The binder covers a surface of an Actinomycetes PRC-barrel domain-containing protein where two loops, short helices and neighbouring strands meet. The surface mixes hydrophobic side chains and exposed backbone with several aspartates and a lysine.

Target sequence: MNEQAQVPQVPLVKLGDTDLVLADPSDDIRGRTVVDAAGEKVGKVDGLFLDHDEAKVRLLEVVDGGFLGLGKESRLIPVELVRSVDDDQVVIDRDQQTVIGAPGYDPELTDAPDYFDNLYDYYEVGPFWAPGAMYRRPPYHP

Starting minibinder, 63 residues: MKRREFLLDEYLWTVMSPEELDELIAEANREYGMNIVYDEDGGYTDEQREALLEAYYRRLRRR

Folding the sequences together gives this model.
């Protein structure tokens, strides 16, 4: 009884677990500190999760280093929430408390098919895997 | 370094094998008269990135 998951099985893998590279090395923000718009630290980018089928990075894996009390859980943050980057920081479009309250990610425990649907619903971001959904560019301006 | 906003295009957040990237760079260099060399620390100039995007888009259209 696996044919009707409300979340399609999307093969997400961590970039560091593959032989793949970012086509533009400027997109490699691993190691940067994540802050909210008020400058409050959320954590550091520990990894990038990619949609292997479309060859795209979809999520930041953010670890807090223990200062937010998240235990061994990380937080996955959809790339749609990234507003800006510089050499030191990544600024996201949600506050620290919103990230703390998000569904946590633990690769040993979080294989539930509902996790990613809950995550994208929580952040109110359109899921990239939704049946019938079309990939659309967000309105960015150069 | 200045703040960079992400431009949403078909190349943003794209991953590929090193072999595929080498082939894309060679195609862009050949088709657009560029001398692109991959530099994991330096990135691409705007002109180089535009050429890579065009080569990548041509590849997508052929499929």
């Amino acid at each position: 009884m696996n044919e009707q998951a409300q979340v399609p099985q999307v093969p997400l893998v961590k970039l560091g677990d593959t032989d793949l590279v970012l086509a533009d090395p400027s997109d490699d923000i691993r190691g940067r500190t994540v802050v909210d718009a008020a400058g409050e630290k959320v954590g550091k980018v520990d990894g990038l999760f990619l949609d292997h089928d479309e060859a795209k990075v979809r999520l930041l894996e953010v670890v807090d280093g223990g200062f937010l009390g998240l235990g061994k859980e990380s937080r996955l943050i959809p790339v749609e929430l990234v507003r800006s980057v510089d050499d030191d920081q990544v600024v996201i479009d949600r506050d620290q408390q919103t990230v703390i309250g998000a569904p946590g990610y633990d690769p040993e425990l979080t294989d539930a098919p509902d996790y990613f649907d809950n995550l994208y619903d929580y952040y109110e971001v359109g899921p990239f895997w939704a049946p019938g959904a079309m990939y659309r560019r967000p309105p960015y301006h150069p | 370094m200045k703040r960079r906003e992400f431009l949403l295009d078909e190349y943003l957040w794209t991953v590929m094998s090193p072999e595929e990237l080498d082939e894309l760079i060679a195609e862009a260099n050949r088709e657009y008269g560029m001398n692109i060399v991959y530099d994991e620390d330096g990135g691409y100039t705007d002109e180089q990135r535009e050429a890579l995007l065009e080569a990548y888009y041509r590849r997508l259209r052929r499929r």

All structures and binding outcomes here come from computation, not experiment. Each trial mutates the baseline, the best design so far. Residues belong to the binder unless marked as the target's.

## Trial 1: V15I/M16D/Y38W

Loop residue V15 sits among target L20, V21, L22, L50 and A55. M16 pairs its backbone with target V21, and Y38 rests on target P25. The variant scores far below the baseline. It has no reliable pose, so contacts cannot identify the cause.

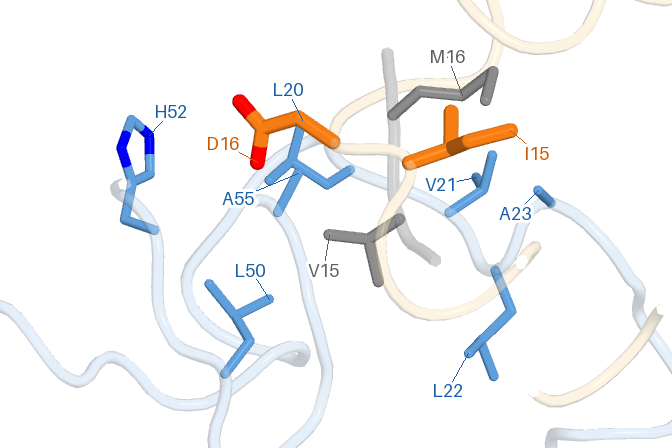
V15I and M16D overlaid on the baseline pose near target L20, V21 and A55, with old side chains gray, new ones orange and target residues blue. Here and below, any dashes link polar atoms that lie close in one sampled model; the text counts only contacts that most of the models share.

## Trial 2: F6M/D39L

Both sites lie in loops: F6 contacts target V82 and V85, while D39 grazes target P25. The predicted effect is strongly negative. No dependable placement emerges; losing the aromatic ring may matter, but neither mutation is tested alone.

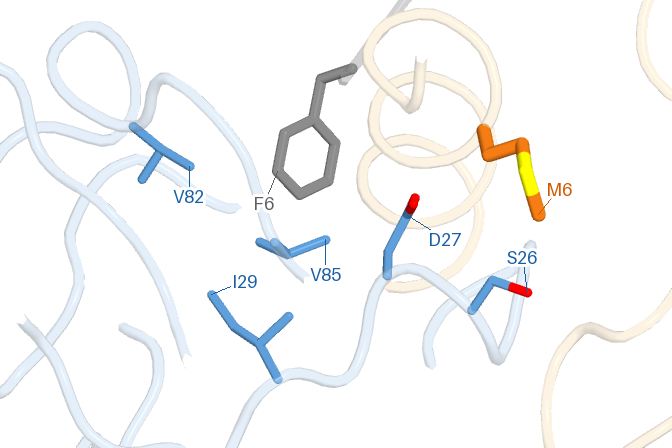
F6M overlaid on the baseline pose beside target V82 and V85.

## Trial 3: E5D/L12V/L21I

In the loop, E5 has no lasting partner and the L12 backbone hydrogen-bonds to target K56. L21, in the first helix, touches target A23. The design ranks about level and is not kept. V12 and I21 preserve those contacts, as conservative substitutions often do.

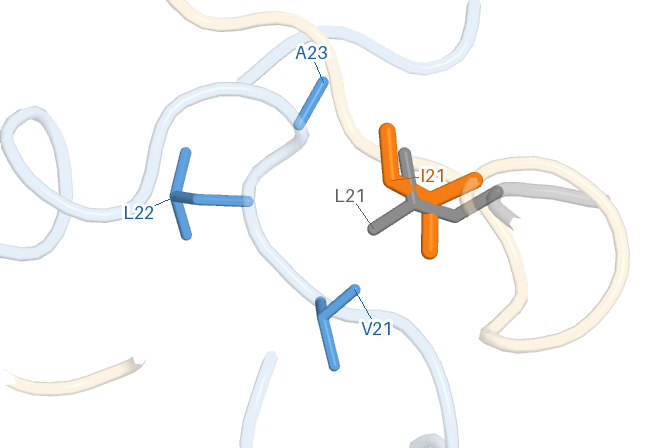
L21I beside target V21, L22 and A23.

## Trial 4: V15M/M16L/D39Y

V15 and M16 form backbone hydrogen bonds with target A55 and V21 respectively, while D39 is peripheral. These mutations are expected to reduce affinity. Both bonds survive, and M15 also reaches target L15 and K56, so the contacts leave the decline unexplained. Touching more residues need not mean fitting better.

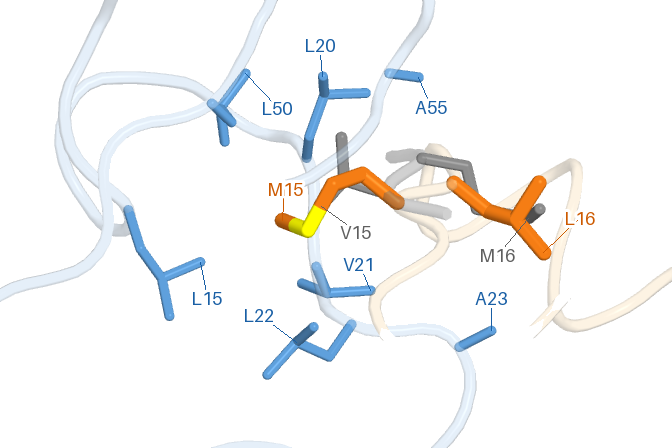
V15M and M16L among target L15, L20, V21 and A55.

## Trial 5: R3L/E10Q/L21K

R3 lies against target S84, the E10 backbone bonds to target K56, and L21 covers target A23. The variant ranks much lower. Its pose is uncertain, so a mismatch between charged K21 and the target's nonpolar alanine is only a guess.

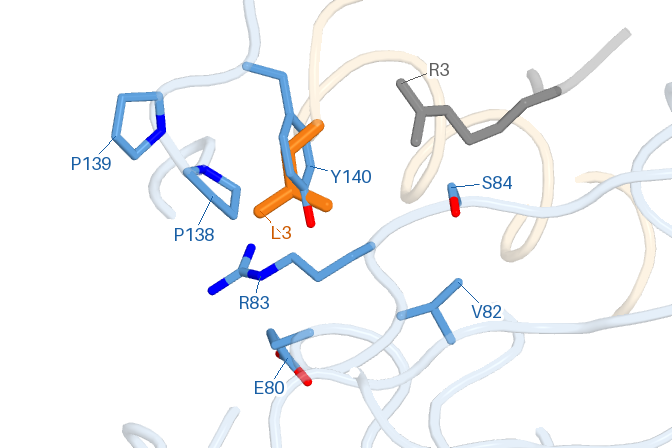
R3L overlaid on the baseline pose near target R83 and S84.

## Trial 6: W13Y/V15P

Loop residue W13 spans target D27, I29, V57 and V79. Its backbone pairs with target V57, as that of V15 does with target A55. The pair of mutations is predicted to diminish binding. The binder shifts, both pairings disappear, and Y13 touches only target D27 and V57. Proline lacks an amide hydrogen to donate, which may contribute.

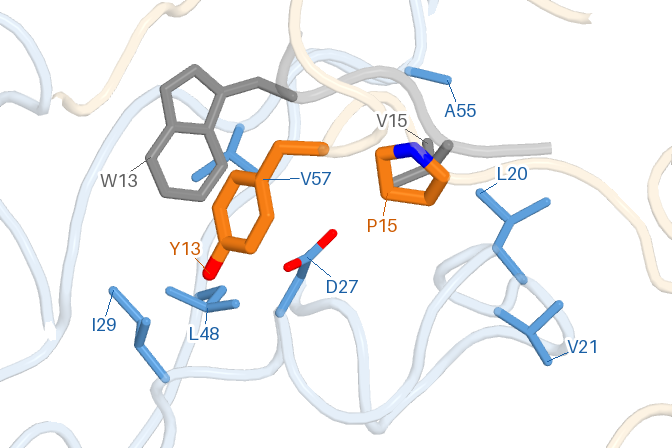
W13Y and V15P near target D27, A55 and V57.

## Trial 7: M1N/Y11H/S17Y

Y11 hydrogen-bonds to the backbone of target A23 and leans on target D24. M1 skims target D86, and S17 target L20 and V21. The predicted effect is neutral, and the baseline stays. In a shifted pose, H11 disengages while Y17 meets target D19 and L20, perhaps offsetting the loss.

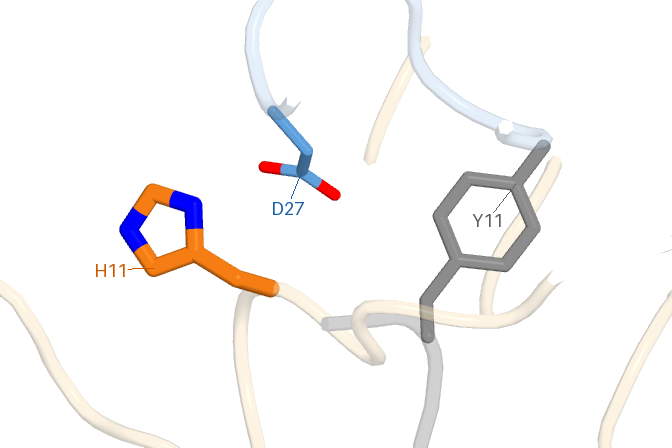
Y11H near target D27, with the old binder overlaid on the new pose.

## Trial 8: F6I/V15M/P18V

F6 contacts target V82 and V85, V15 occupies its hydrophobic patch, and P18, in the first helix, brushes target D19 and V21. This combination scores below the baseline. V18 settles against target V21 and M15 adds target K56, but I6 loses target V82 and Y11 loses its hydrogen bond. Those losses may outweigh the gains.

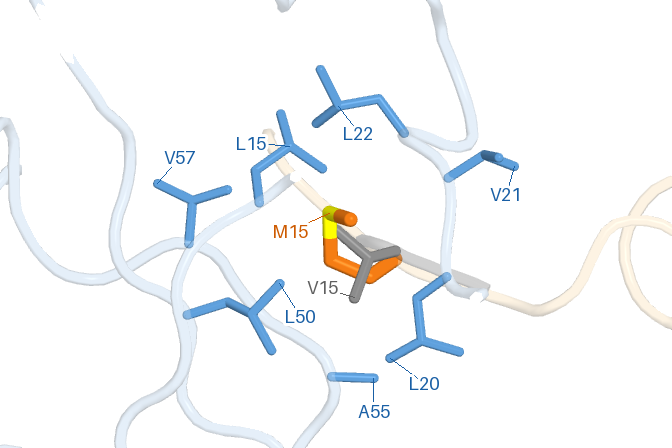
V15M among target L20, L22, L50 and A55.

## Trial 9: L12S/W13L/T14V

The L12 backbone and T14 both hydrogen-bond to target K56, while W13 lies across target D27, I29, V57 and V79. The variant ranks higher and becomes the baseline.

The pose shifts, and S12 hydrogen-bonds to target D27, which also gains a salt bridge from R49. L13 still contacts target V57 and V79, and V14 keeps the backbone pairing with target A23. Adding polar partners for the aspartate while retaining nonpolar packing may explain the gain, though no single mutation can take the credit.

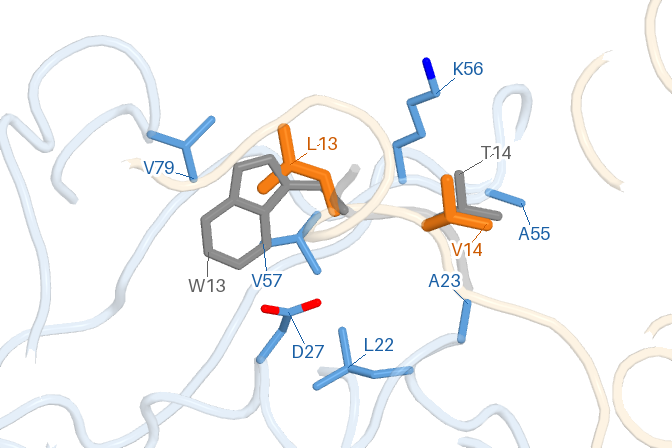
W13L and T14V near target A23, K56, V57 and V79.

## Trial 10: F6R/L13W/V15P

F6 now only grazes target D27, S84 and V85. L13 touches target V57 and V79, and V15 pairs with target A55. Predicted binding is essentially unchanged, so the baseline holds. R6 forms a salt bridge with target D27 and pairs with the backbone of target R83, while W13 regains target D27 and I29. These gains may balance the backbone bond lost at P15.

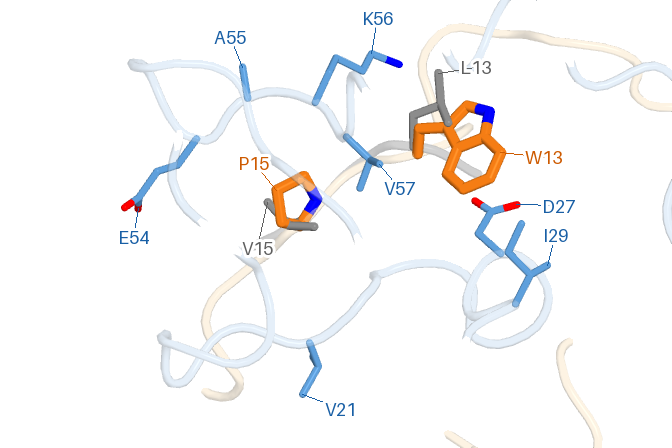
L13W and V15P near target D27, I29, A55 and V57.

## Trial 11: E10F/L13E/R49K

E10 makes a salt bridge with target K56, as R49, in the second helix, does with target D24 and D27. L13 rests on target V57 and V79. The mutations are expected to reduce affinity sharply. No trustworthy pose results; plausible causes include removing a charge pair and placing a carboxylate among valines.

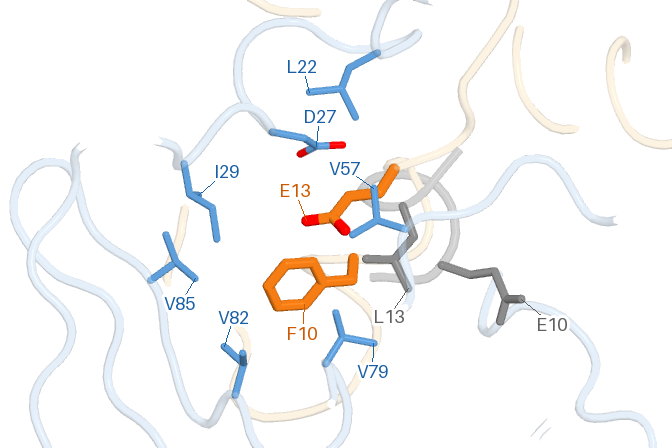
L13E and E10F with target D27, V57 and V79.

## Trial 12: E5W/E10Q/V15Y

E5 skims target S84 and V85, E10 pairs with the charge of target K56, and V15 nestles against target L20, L22 and L50. The design scores far below the baseline. It cannot be placed with confidence. Tyrosine may be too bulky for this patch, and glutamine cannot form a salt bridge.

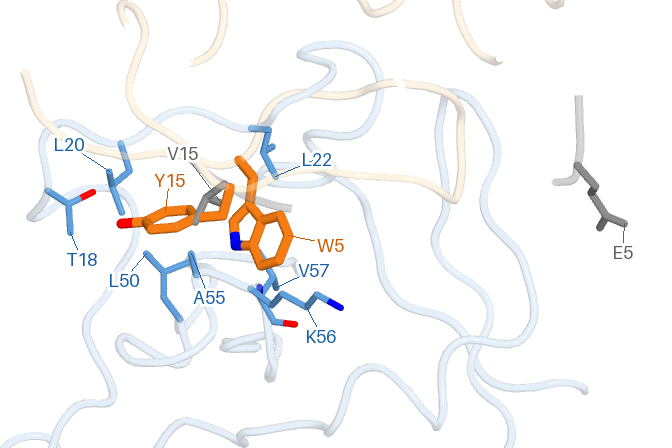
V15Y and E5W overlaid on the baseline pose, with target L20, L22 and L50.

## Trial 13: E5K/Y11F/A28V

E5 lies loosely by target S84 and V85, Y11 touches target A23, and A28, in the first helix, has no stable target contact. The predicted effect is positive, and all three mutations are carried forward.

K5 forms a salt bridge with target D27 and a backbone bond with target V85. F11 covers target A23 and D24, and Y44 regains its contacts with target A23. Reversing a charge near an aspartate is a plausible contributor, although it is not isolated.

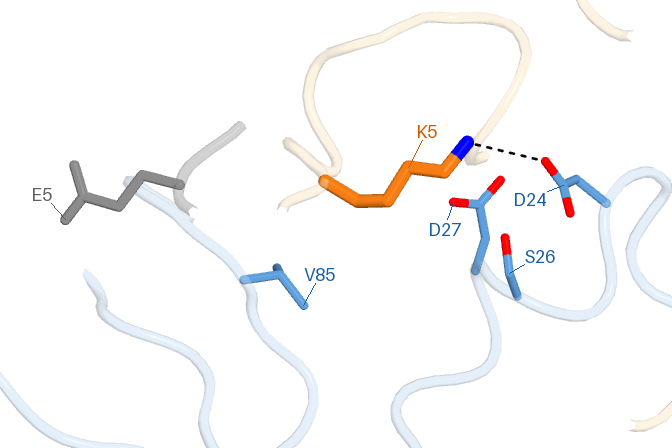
E5K near target D27 and V85, with the old binder overlaid on the new pose.

## Trial 14: L8N/L13K/L21R

All three leucines face nonpolar residues: L8 brushes target V79 and V82, L13 contacts target V57 and V79, and L21 meets target A23. The variant ranks lower. K13 keeps its backbone bond to target V57 but loses the packing there, R21 leaves target A23, and K5 loses both its bonds. Charged side chains probably suit these nonpolar spots poorly.

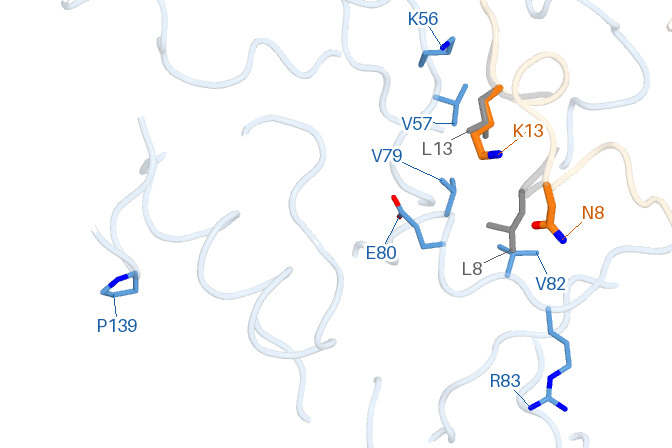
L13K and L8N near target V57, V79 and V82.

## Trial 15: E10Y/V15M

E10 holds its salt bridge with target K56, and V15 its backbone pairing with target A55. The change is predicted to diminish binding greatly. Both interactions vanish: Y10 finds no steady partner, and M15 also loses target V21 and L22. Earlier V15M variants fall less far, hinting that losing E10 adds to the cost, though their baseline differs.

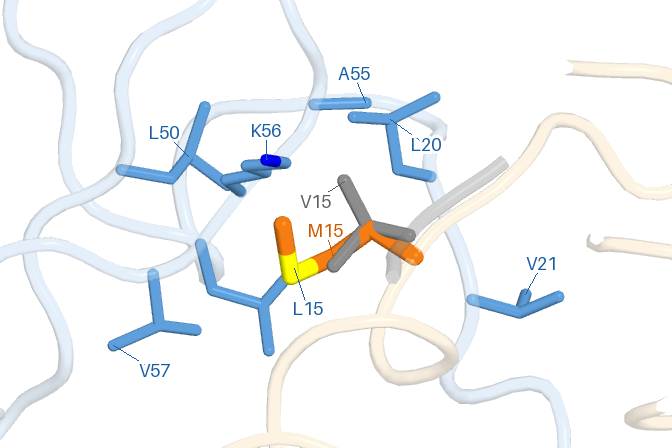
V15M among target L15, L20, L50 and V57.

## Trial 16: F6Y/L8V

Both residues make only glancing contact, F6 with target R83 and S84, and L8 with target V79 and V82. These mutations are expected to enhance affinity, and they join the baseline.

Y6 lies against target D27, I29, V79, V82 and V85 and hydrogen-bonds to the backbone of target D27, although S12 and R49 release that aspartate. Tyrosine seems to suit the site, offering a ring for the nonpolar surface and a hydroxyl for the backbone. V8 has no lasting contact but could influence the loop's shape.

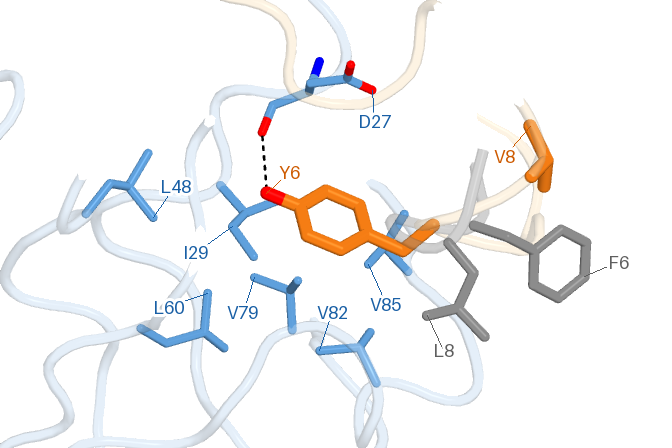
F6Y and L8V with target D27, I29, V79, V82 and V85.

## Trial 17: R3M/L13D

R3 rests on target S84, while L13 contacts target D27 and V79 and pairs with the backbone of target V57. The variant scores far below the baseline. M3 keeps its contact and adds target D86, whereas D13 retains the pairing but loses target D27 and V79. The likely cost is a negative charge on a hydrophobic site close to another aspartate.

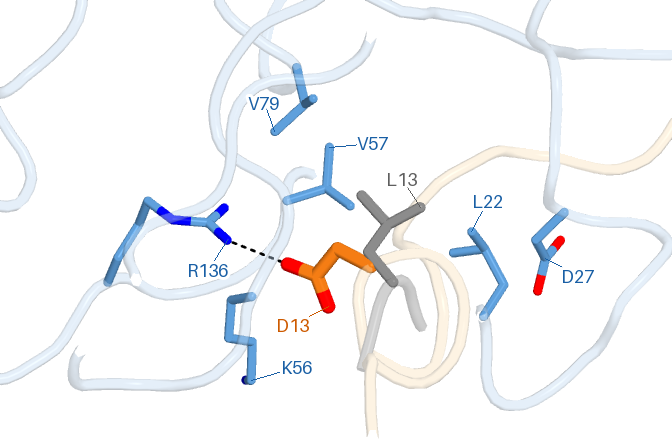
L13D near target D27, K56, V57 and V79.

## The resulting design

The best design comes from trial 16. It carries E5K/F6Y/L8V/Y11F/L12S/W13L/T14V/A28V and ranks far higher than the start.

Final sequence: MKRRKYLVDEFSLVVMSPEELDELIAEVNREYGMNIVYDEDGGYTDEQREALLEAYYRRLRRR

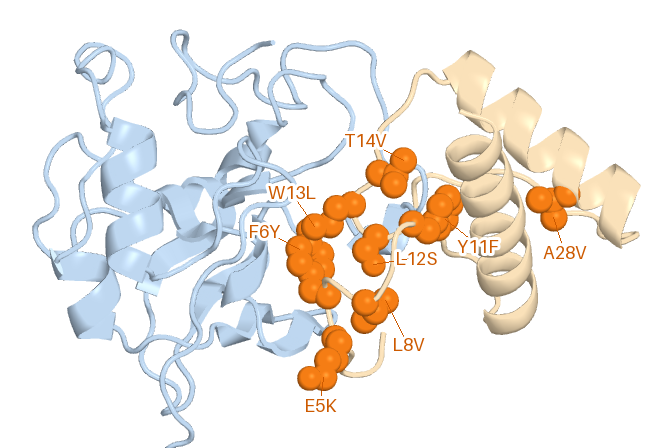
The final complex, with the target pale blue, the binder pale orange and side chains that differ from the start as orange spheres.

## What this target wants

The predictions favor a loop whose residues 13 to 16 pair their backbones with target V57, A23, A55 and V21 respectively. Within it, they prefer leucine or tryptophan at 13 and a compact valine at 15. Tyrosine at 6 covers the patch around target I29 and V82, while F11, V14, L21, Y38 and Y44 supply nonpolar and aromatic surface over target A23 to P25.

They also favor complementary charges: E10 for target K56, R49 for target D24, and a basic residue near target D27, a role filled in the final model by R4 rather than K5.

Because mutations always come in groups, these preferences are inferences. They argue against charge at 13 or 21, larger side chains at 15, and giving up the glutamate at 10.